# A minibinder against a tyrosine-bearing loop of a PIN domain protein

A tyrosine in a surface loop was the landmark of this site on the target, a PIN domain-containing protein from Bacteroidota. Every complex described here was a computer model, and every binding outcome a prediction rather than a measurement.

Target sequence: MRYLLDTNILVFLLLNQEELSPRVRAIVKDYSNLLYTSSVCIVELLQLYRIRKVEQVYKTTDALLSALTKELYVEVLPFGKRQINTLMKLSIAPGHNDPFDHAVISHAIADRLTLISSDRKFEQYQSQRLSFVFNKR

Starting minibinder, 71 residues: NEQEELDAKIEQEIKDATDEIIANASSSETADELVAKLLKIVDKILKKHKAEPSPKVIKASRRGQTEIRKN

A model of the two together, with the target as the first chain:
């Protein structure tokens, strides 16, 4: 299966693997699965690194990205015109105001990837063809 | 050490299988069918060596699957 990881799941993989549920850990350890993230999640991850919201285990942003892409083999997918077209058509749930979340949801729908996240609000988008795995912390 | 040598050997066997699948792919075979062939070979390699999937094996499998889908 092909999975799209949101920003918080990337943080858990890199720094706090105990925050991953048994189901999500099994997905990550299964060599038949492909792991992806959106370029918008990388933008958010880098912001969290710069404002010290993420534990400072990595000395540089290059080391952080290398661990994600070369050691964990998570591929970064560009958020482009096709994903933007999906975002334009997305019906936003009342009270769900995070533009990064809307972009990540639209990316998963457009590319037919199963989104993994700790945010239950994403369940509201399954009626719009979001495939979703909840990470219970 | 022996574990690093085994991981390197398995990693190379997976890479060789990936290259062979790509080289021999017919126009009638889908990416899903070719990936299924690779995953069967990865399972056989692990059984042959009596090995558990290490992080390097997982990485090699994902690289191979990605290469197949790009072609």
């Amino acid at each position: 299966m092909r999975y799209l990881l949101d920003t918080n799941i990337l943080v858990f993989l890199l720094l706090n693997q105990e925050e991953l549920s048994p189901r999500v850990r099994a997905i990550v350890k299964d060599y038949s699965n492909l792991l992806y993230t959106s370029s918008v999640c990388i933008v958010e991850l880098l912001q969290l690194y710069r404002i010290r919201k993420v534990e400072q285990v990595y000395k540089t942003t290059d080391a952080l990205l290398s661990a994600l892409t070369k050691e964990l083999y998570v591929e970064v997918l560009p958020f482009g015109k096709r994903q933007i077209n999906t975002l334009m058509k997305l019906s936003i749930a009342p009270g769900h105001n995070d533009p990064f979340d809307h972009a990540v949801i639209s990316h998963a729908i457009a590319d037919r990837l199963t989104l993994i996240s700790s945010d239950r609000k994403f369940e509201q988008y399954q009626s719009q063809r979001l495939s979703f795995v909840f990470n219970k912390r | 050490n022996e574990q690093e040598e085994l991981d390197a050997k398995i990693e190379q066997e997976i890479k060789d299988a990936t290259d062979e699948i790509i080289a021999n792919a017919s126009s009638s075979e889908t990416a899903d069918e070719l990936v299924a062939k690779l995953l069967k070979i990865v399972d056989k390699i692990l059984k042959k060596h009596k090995a558990e999937p290490s992080p390097k094996v997982i990485k090699a499998s994902r690289r191979g699957q990605t290469e197949i889908r790009k072609n």

That tyrosine, target Y31, lay among side chains from binder helices 2 and 3 and the loop between them. Helix 3 also reached target L34 and Y73. Each mutant was compared with the parent, meaning the best design at that point.

## Around target Y31 and Y73

The first mutant carried V to L at position 42, where the helix 2 valine rested against target Y31. Under this substitution, predicted affinity hardly moved, and the parent stayed. Leucine met the same tyrosine, suggesting room for an extra carbon but no reward for it.

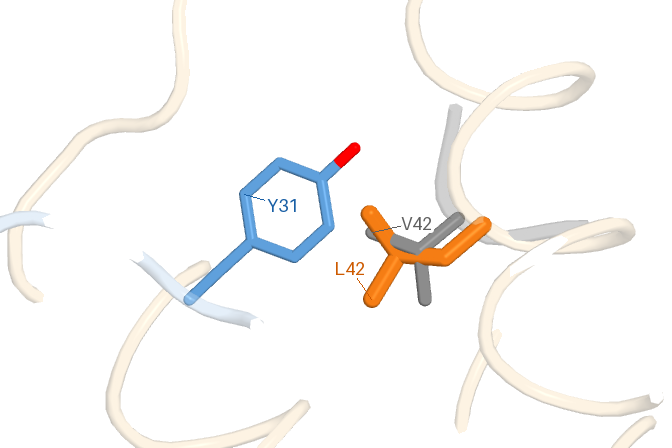
V to L at position 42 beside target Y31, with the old side chain gray, the new one orange and the target blue. These views use one predicted model apiece and draw its polar contacts as dashes; a bond that most other predictions lack is treated as absent in the text.

Next came R to L at position 63 in helix 3, whose arginine lay against target Y73. This made the binder a worse predicted partner and was dropped. Leucine found no stable contact, and binder K59 lost its hydrogen bond to the target K70 backbone. Reaching Y73 may have required a longer, more flexible side chain.

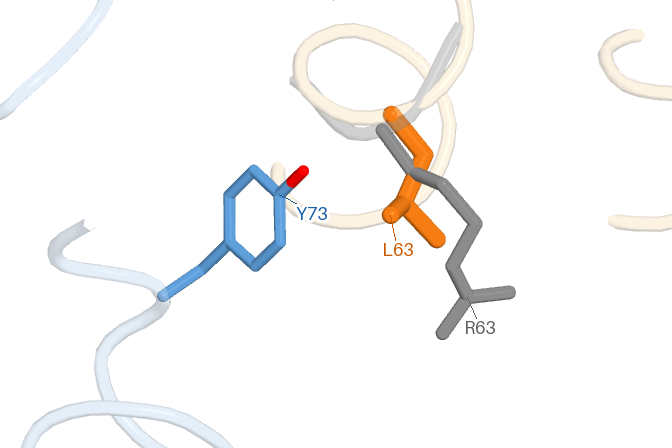
R to L at position 63, with target Y73.

K to D at position 59 replaced that hydrogen-bonding helix 3 lysine, which also leaned on target Y73. When it entered the parent, computed binding declined sharply, so it was discarded. The binder could not be placed reliably. A short carboxylate plausibly sat badly near target E71 and the neighboring backbone carbonyls.

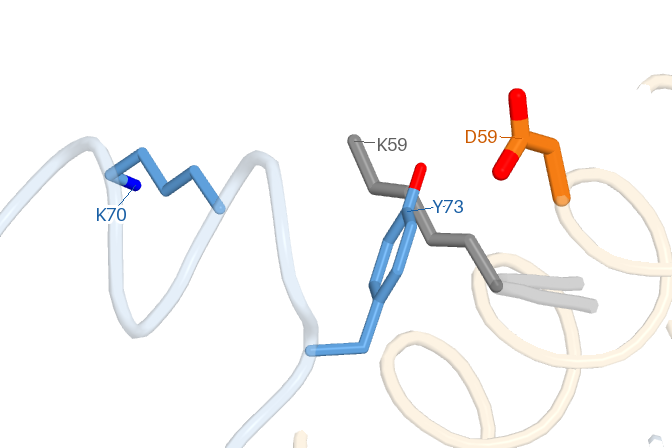
K to D at position 59, with target K70 and Y73.

S to D at position 61 altered a helix 3 serine that touched target Y31 and hydrogen-bonded to its backbone. For predicted binding this was severely detrimental, and serine stayed. No trustworthy arrangement emerged, perhaps because a larger, charged group could not be buried against the loop.

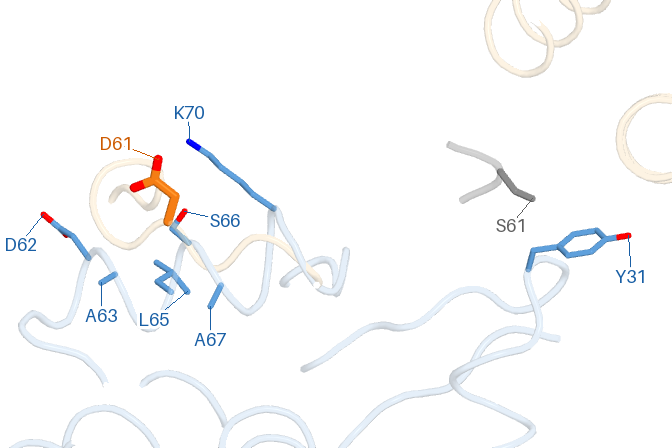
S to D at position 61, overlaid on the parent's pose, with target residues including Y31, D62, S66 and K70.

In the binder's connecting loop, P to A at position 53 changed another neighbor of target Y31. The modeled complex was about as tight as the parent's, which was retained. Alanine still touched the tyrosine, so the proline ring seemed dispensable.

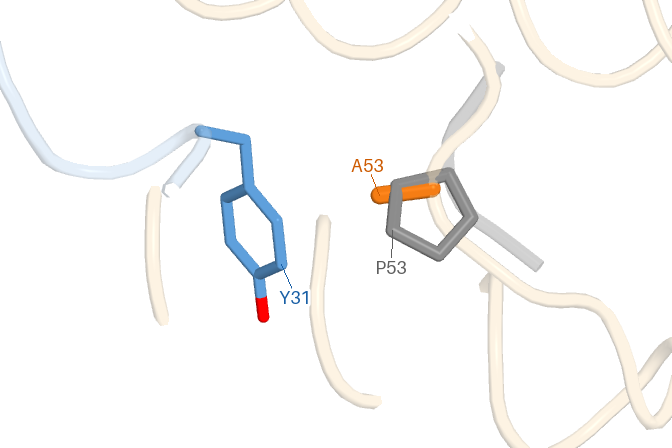
P to A at position 53, with target Y31.

S to V at position 61 exchanged the serine bonded to the target Y31 backbone for a branched hydrocarbon. Predicted affinity moved far downward, and the mutant was set aside. Its binding geometry was uncertain. Since uncharged valine fared badly too, added bulk or loss of the hydroxyl looked a better explanation than charge alone.

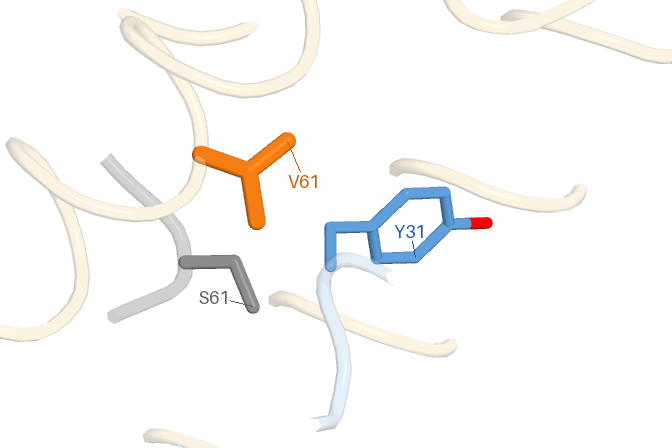
S to V at position 61, with target Y31.

On helix 2, L to H at position 39 replaced a leucine covering target Y31 and S32. Histidine was expected to make the design bind far worse, so leucine remained. The model gave no dependable contacts, but a flat, polar ring may have been a poor substitute for aliphatic packing.

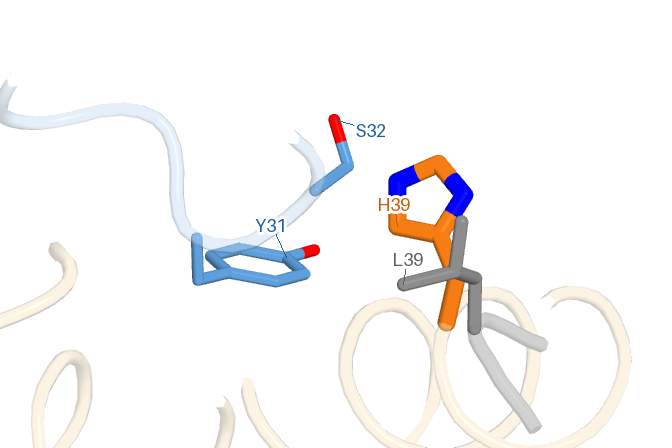
L to H at position 39, with target Y31 and S32.

## Helix 3 along the target backbone

R to F at position 62 removed an arginine that hydrogen-bonded to the backbone of target V28, D30 and N33 while lying against L34, L35 and Y73. With phenylalanine introduced, predicted binding fell steeply, and the parent stood. The complex had no well-defined structure. A phenyl ring cannot donate hydrogen bonds to carbonyls as a guanidinium does, which probably mattered here.

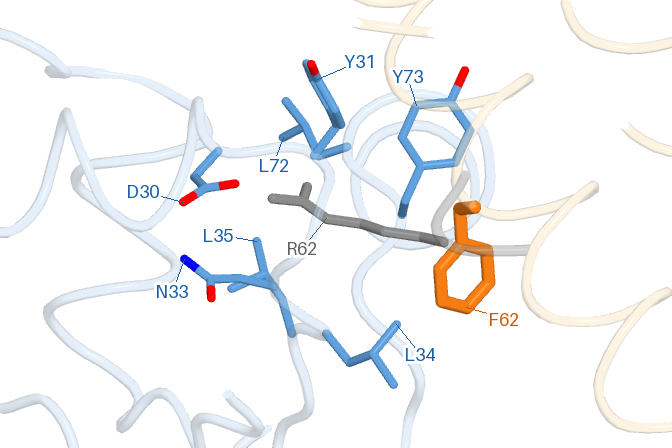
R to F at position 62, with target residues including D30, N33, L34, L35 and Y73.

One mutant combined L to V at position 39 with R to P at position 62, changing both the leucine over target Y31 and S32 and the backbone-binding arginine. The pair was highly detrimental to computed binding and was not kept. No credible docking resulted. Valine has less reach, and proline can distort a helix, but their effects could not be separated.

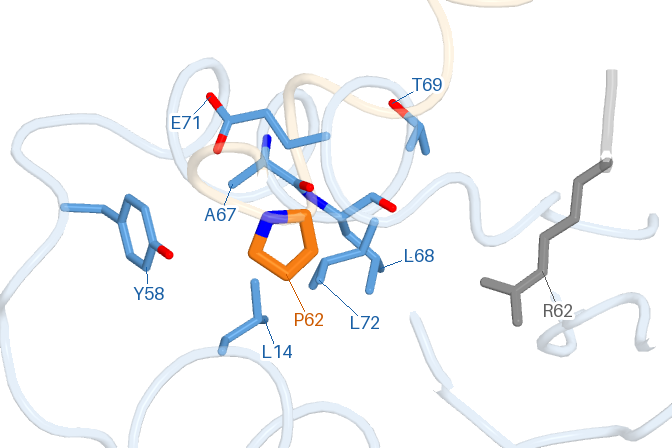
R to P at position 62, overlaid on the parent's pose, with target residues including L68, T69, E71 and L72.

Another paired K to A at position 59 with R to K at position 63. Both old residues touched target Y73, and the lysine also bonded to the target K70 backbone. This complex was predicted to be tighter, and the mutant became the parent. Binder A59 only grazed target E71 and Y73, binder K63 kept the Y73 contact, and binder R69 no longer sat close to the like-charged target R2. Reduced repulsion may have helped, though neither substitution could be credited alone. The hydrogen bond from position 59 was apparently not essential.

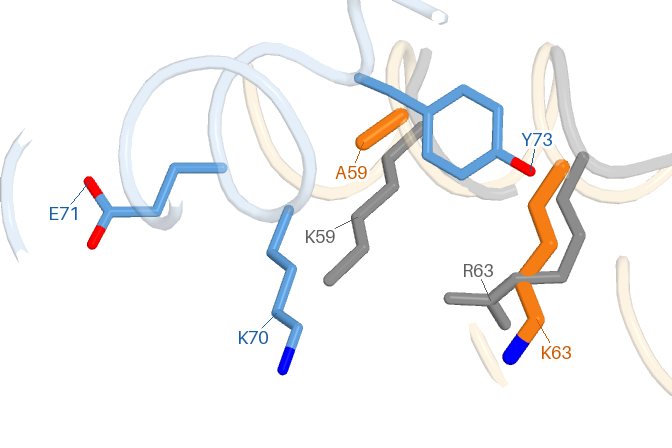
K to A at position 59 and R to K at position 63, with target K70, E71 and Y73.

## From target R2 across to the tyrosine loop

R to L at position 69, near the end of helix 3, replaced an arginine that now just brushed target L34. Predicted affinity moved upward, and leucine joined A59 and K63 in the parent. It settled against target R2, while salt bridges appeared from binder D32 to target R2 and from binder K70 to target E75. Removing a positive charge probably let this edge close, with leucine covering the hydrocarbon part of the target arginine.

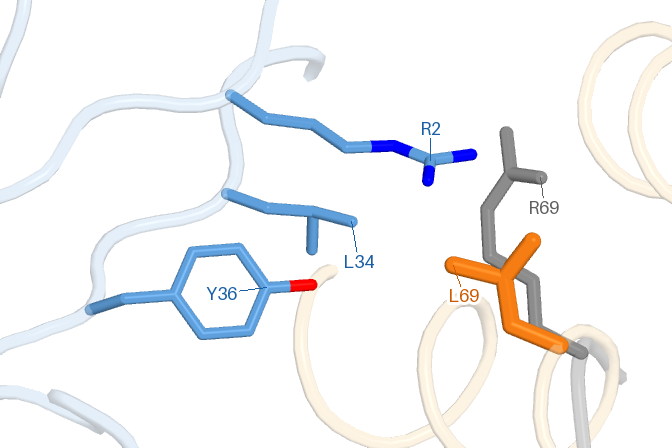
R to L at position 69, with target R2, L34 and Y36.

S to M at position 61 came with K to L at position 63, altering contacts with target Y31 and Y73, respectively. Together they made predicted binding much worse and were dropped. The binder's placement was unresolved. The result fitted earlier losses with larger residues at 61 and leucine at 63, without showing each one's share.

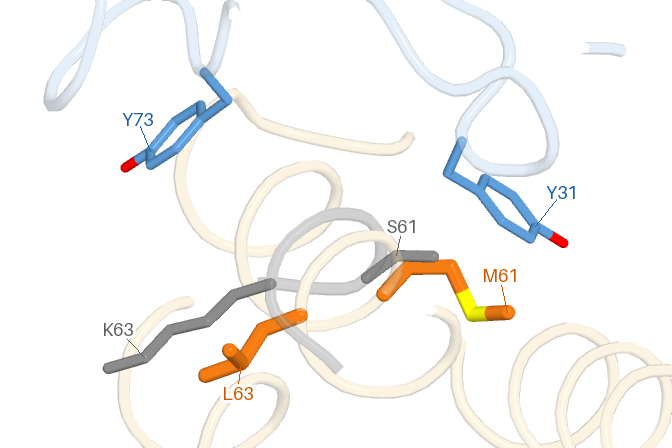
S to M at position 61 and K to L at position 63, with target Y31 and Y73.

L to D at position 69 put an acid where leucine had rested on target R2. Once it was introduced, modeled binding declined greatly, so leucine stayed. Aspartate did form a salt bridge with R2, but the bridges from binder D32 and K70 vanished, as did a hydrogen bond from binder D43 to target Y31. It may have competed with D32 for the arginine, gaining a local charge pair at the expense of the wider interface.

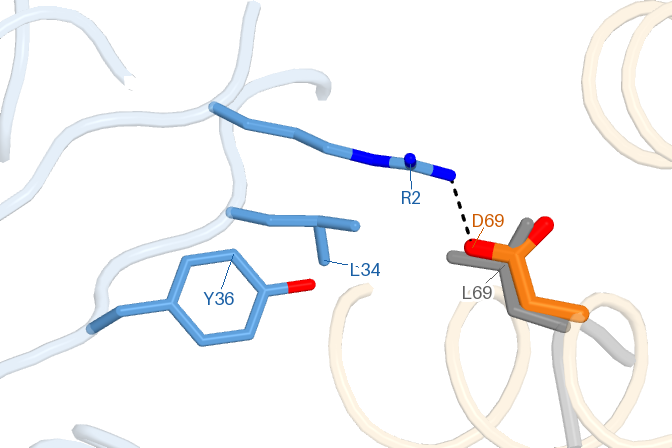
L to D at position 69, with target R2, L34 and Y36.

P to K at position 53 was combined with Q to M at position 65. The proline had touched target Y31, while the helix 3 glutamine bonded to that residue's backbone and lay against target L34. The combination was strongly detrimental to predicted binding and went no further. Lysine still met Y31, and methionine contacted target S32 and L34, but the hydrogen bond was gone. That loss was a plausible cause, although the new charge could also have contributed.

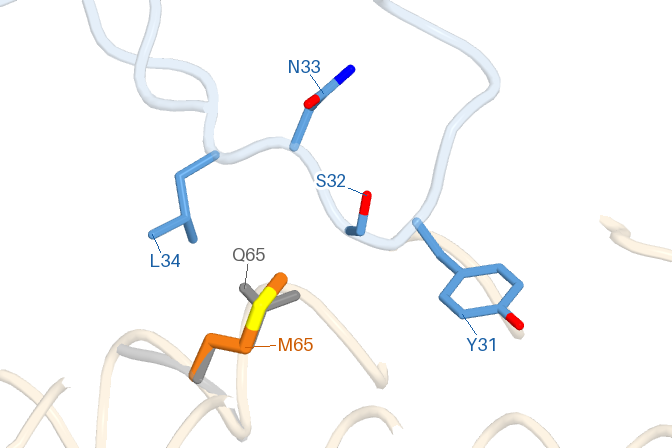
Q to M at position 65, with target Y31, S32, N33 and L34.

R to F at position 62 was then tried in the current parent, again replacing the arginine bonded to the backbone of target V28, D30 and N33. The predicted complex was far looser, and arginine was retained. Once more no reliable geometry emerged, suggesting that the contacts gained around target R2 could not compensate.

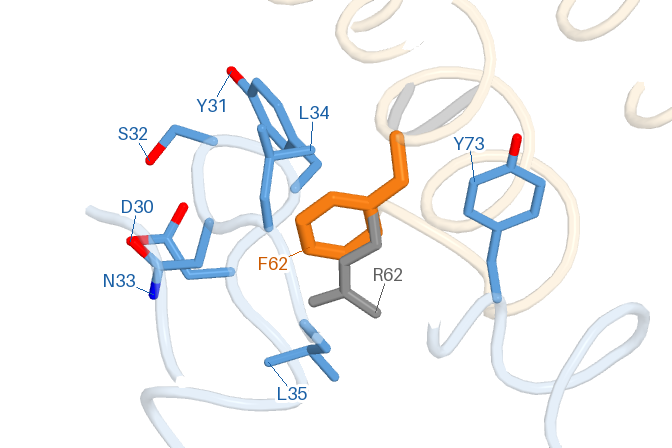
R to F at position 62, overlaid on the parent's pose, with target D30 through L35 and Y73.

R to K at position 62 and L to E at position 69 changed the same arginine along with the leucine on target R2. Computed affinity dropped a long way, leaving the parent unchanged. The model was too uncertain to assign contacts. Lysine kept the charge but lacked arginine's planar array of donors, and glutamate echoed the earlier acid at 69, so either could have been responsible.

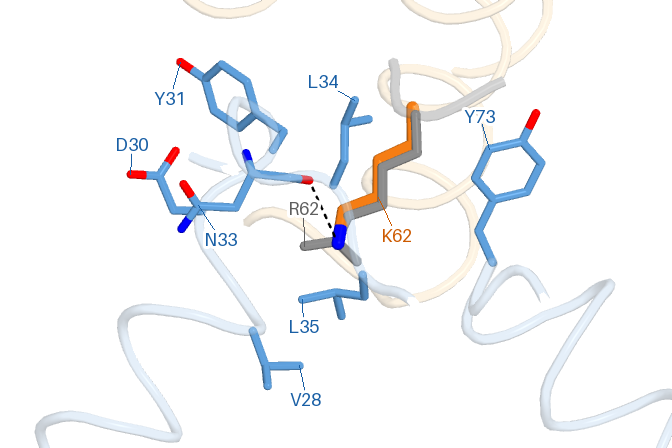
R to K at position 62, with target residues including V28, D30, N33 and Y73.

Q to S at position 65 accompanied L to I at position 69. Glutamine had engaged target L34 and the Y31 backbone, and leucine had covered target R2. The pair was predicted to make the design bind far worse and was not adopted. Serine only skimmed L34, isoleucine made glancing contact with target R2, L34 and Y36, and binder D43 and S61 lost their hydrogen bonds to Y31. Shorter reach and altered branching may together have unseated the helix.

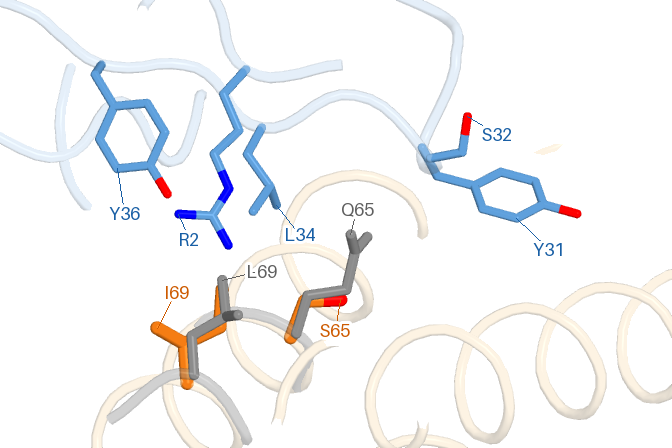
Q to S at position 65 and L to I at position 69, with target R2, Y31, S32, L34 and Y36.

## The interface as a whole

The best design carried K to A at position 59, R to K at position 63 and R to L at position 69, and was predicted to bind far better than the start.

Its sequence: NEQEELDAKIEQEIKDATDEIIANASSSETADELVAKLLKIVDKILKKHKAEPSPKVIAASRKGQTEILKN

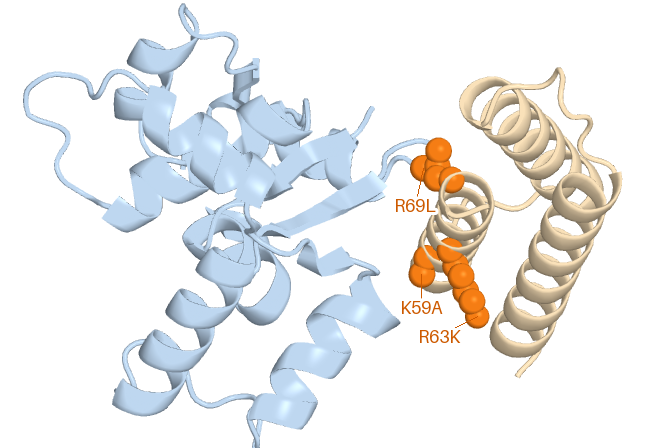
The whole complex, with the target pale blue, the binder pale orange and side chains differing from the start as orange spheres.

The predictions favored a largely nonpolar pocket for target Y31, built from binder L39, V42, L46, P53 and I58, with D43 adding a hydrogen bond. Leucine at 42 and alanine at 53 were tolerated, while positions 43, 46 and 58 were never varied. For the target backbone, they favored a small serine at binder position 61, arginine at 62 and probably glutamine at 65, which was changed only in pairs.

At the edges, the models preferred a long, basic side chain at 63 against target Y73, with lysine there and alanine at 59 the best pairing tried. They also preferred leucine at 69 against target R2, accompanied by salt bridges from binder D32 and K70. They disfavored acids at 59 or 69, histidine at 39, leucine at 63, larger residues at 61 and every replacement tried for the arginine at 62.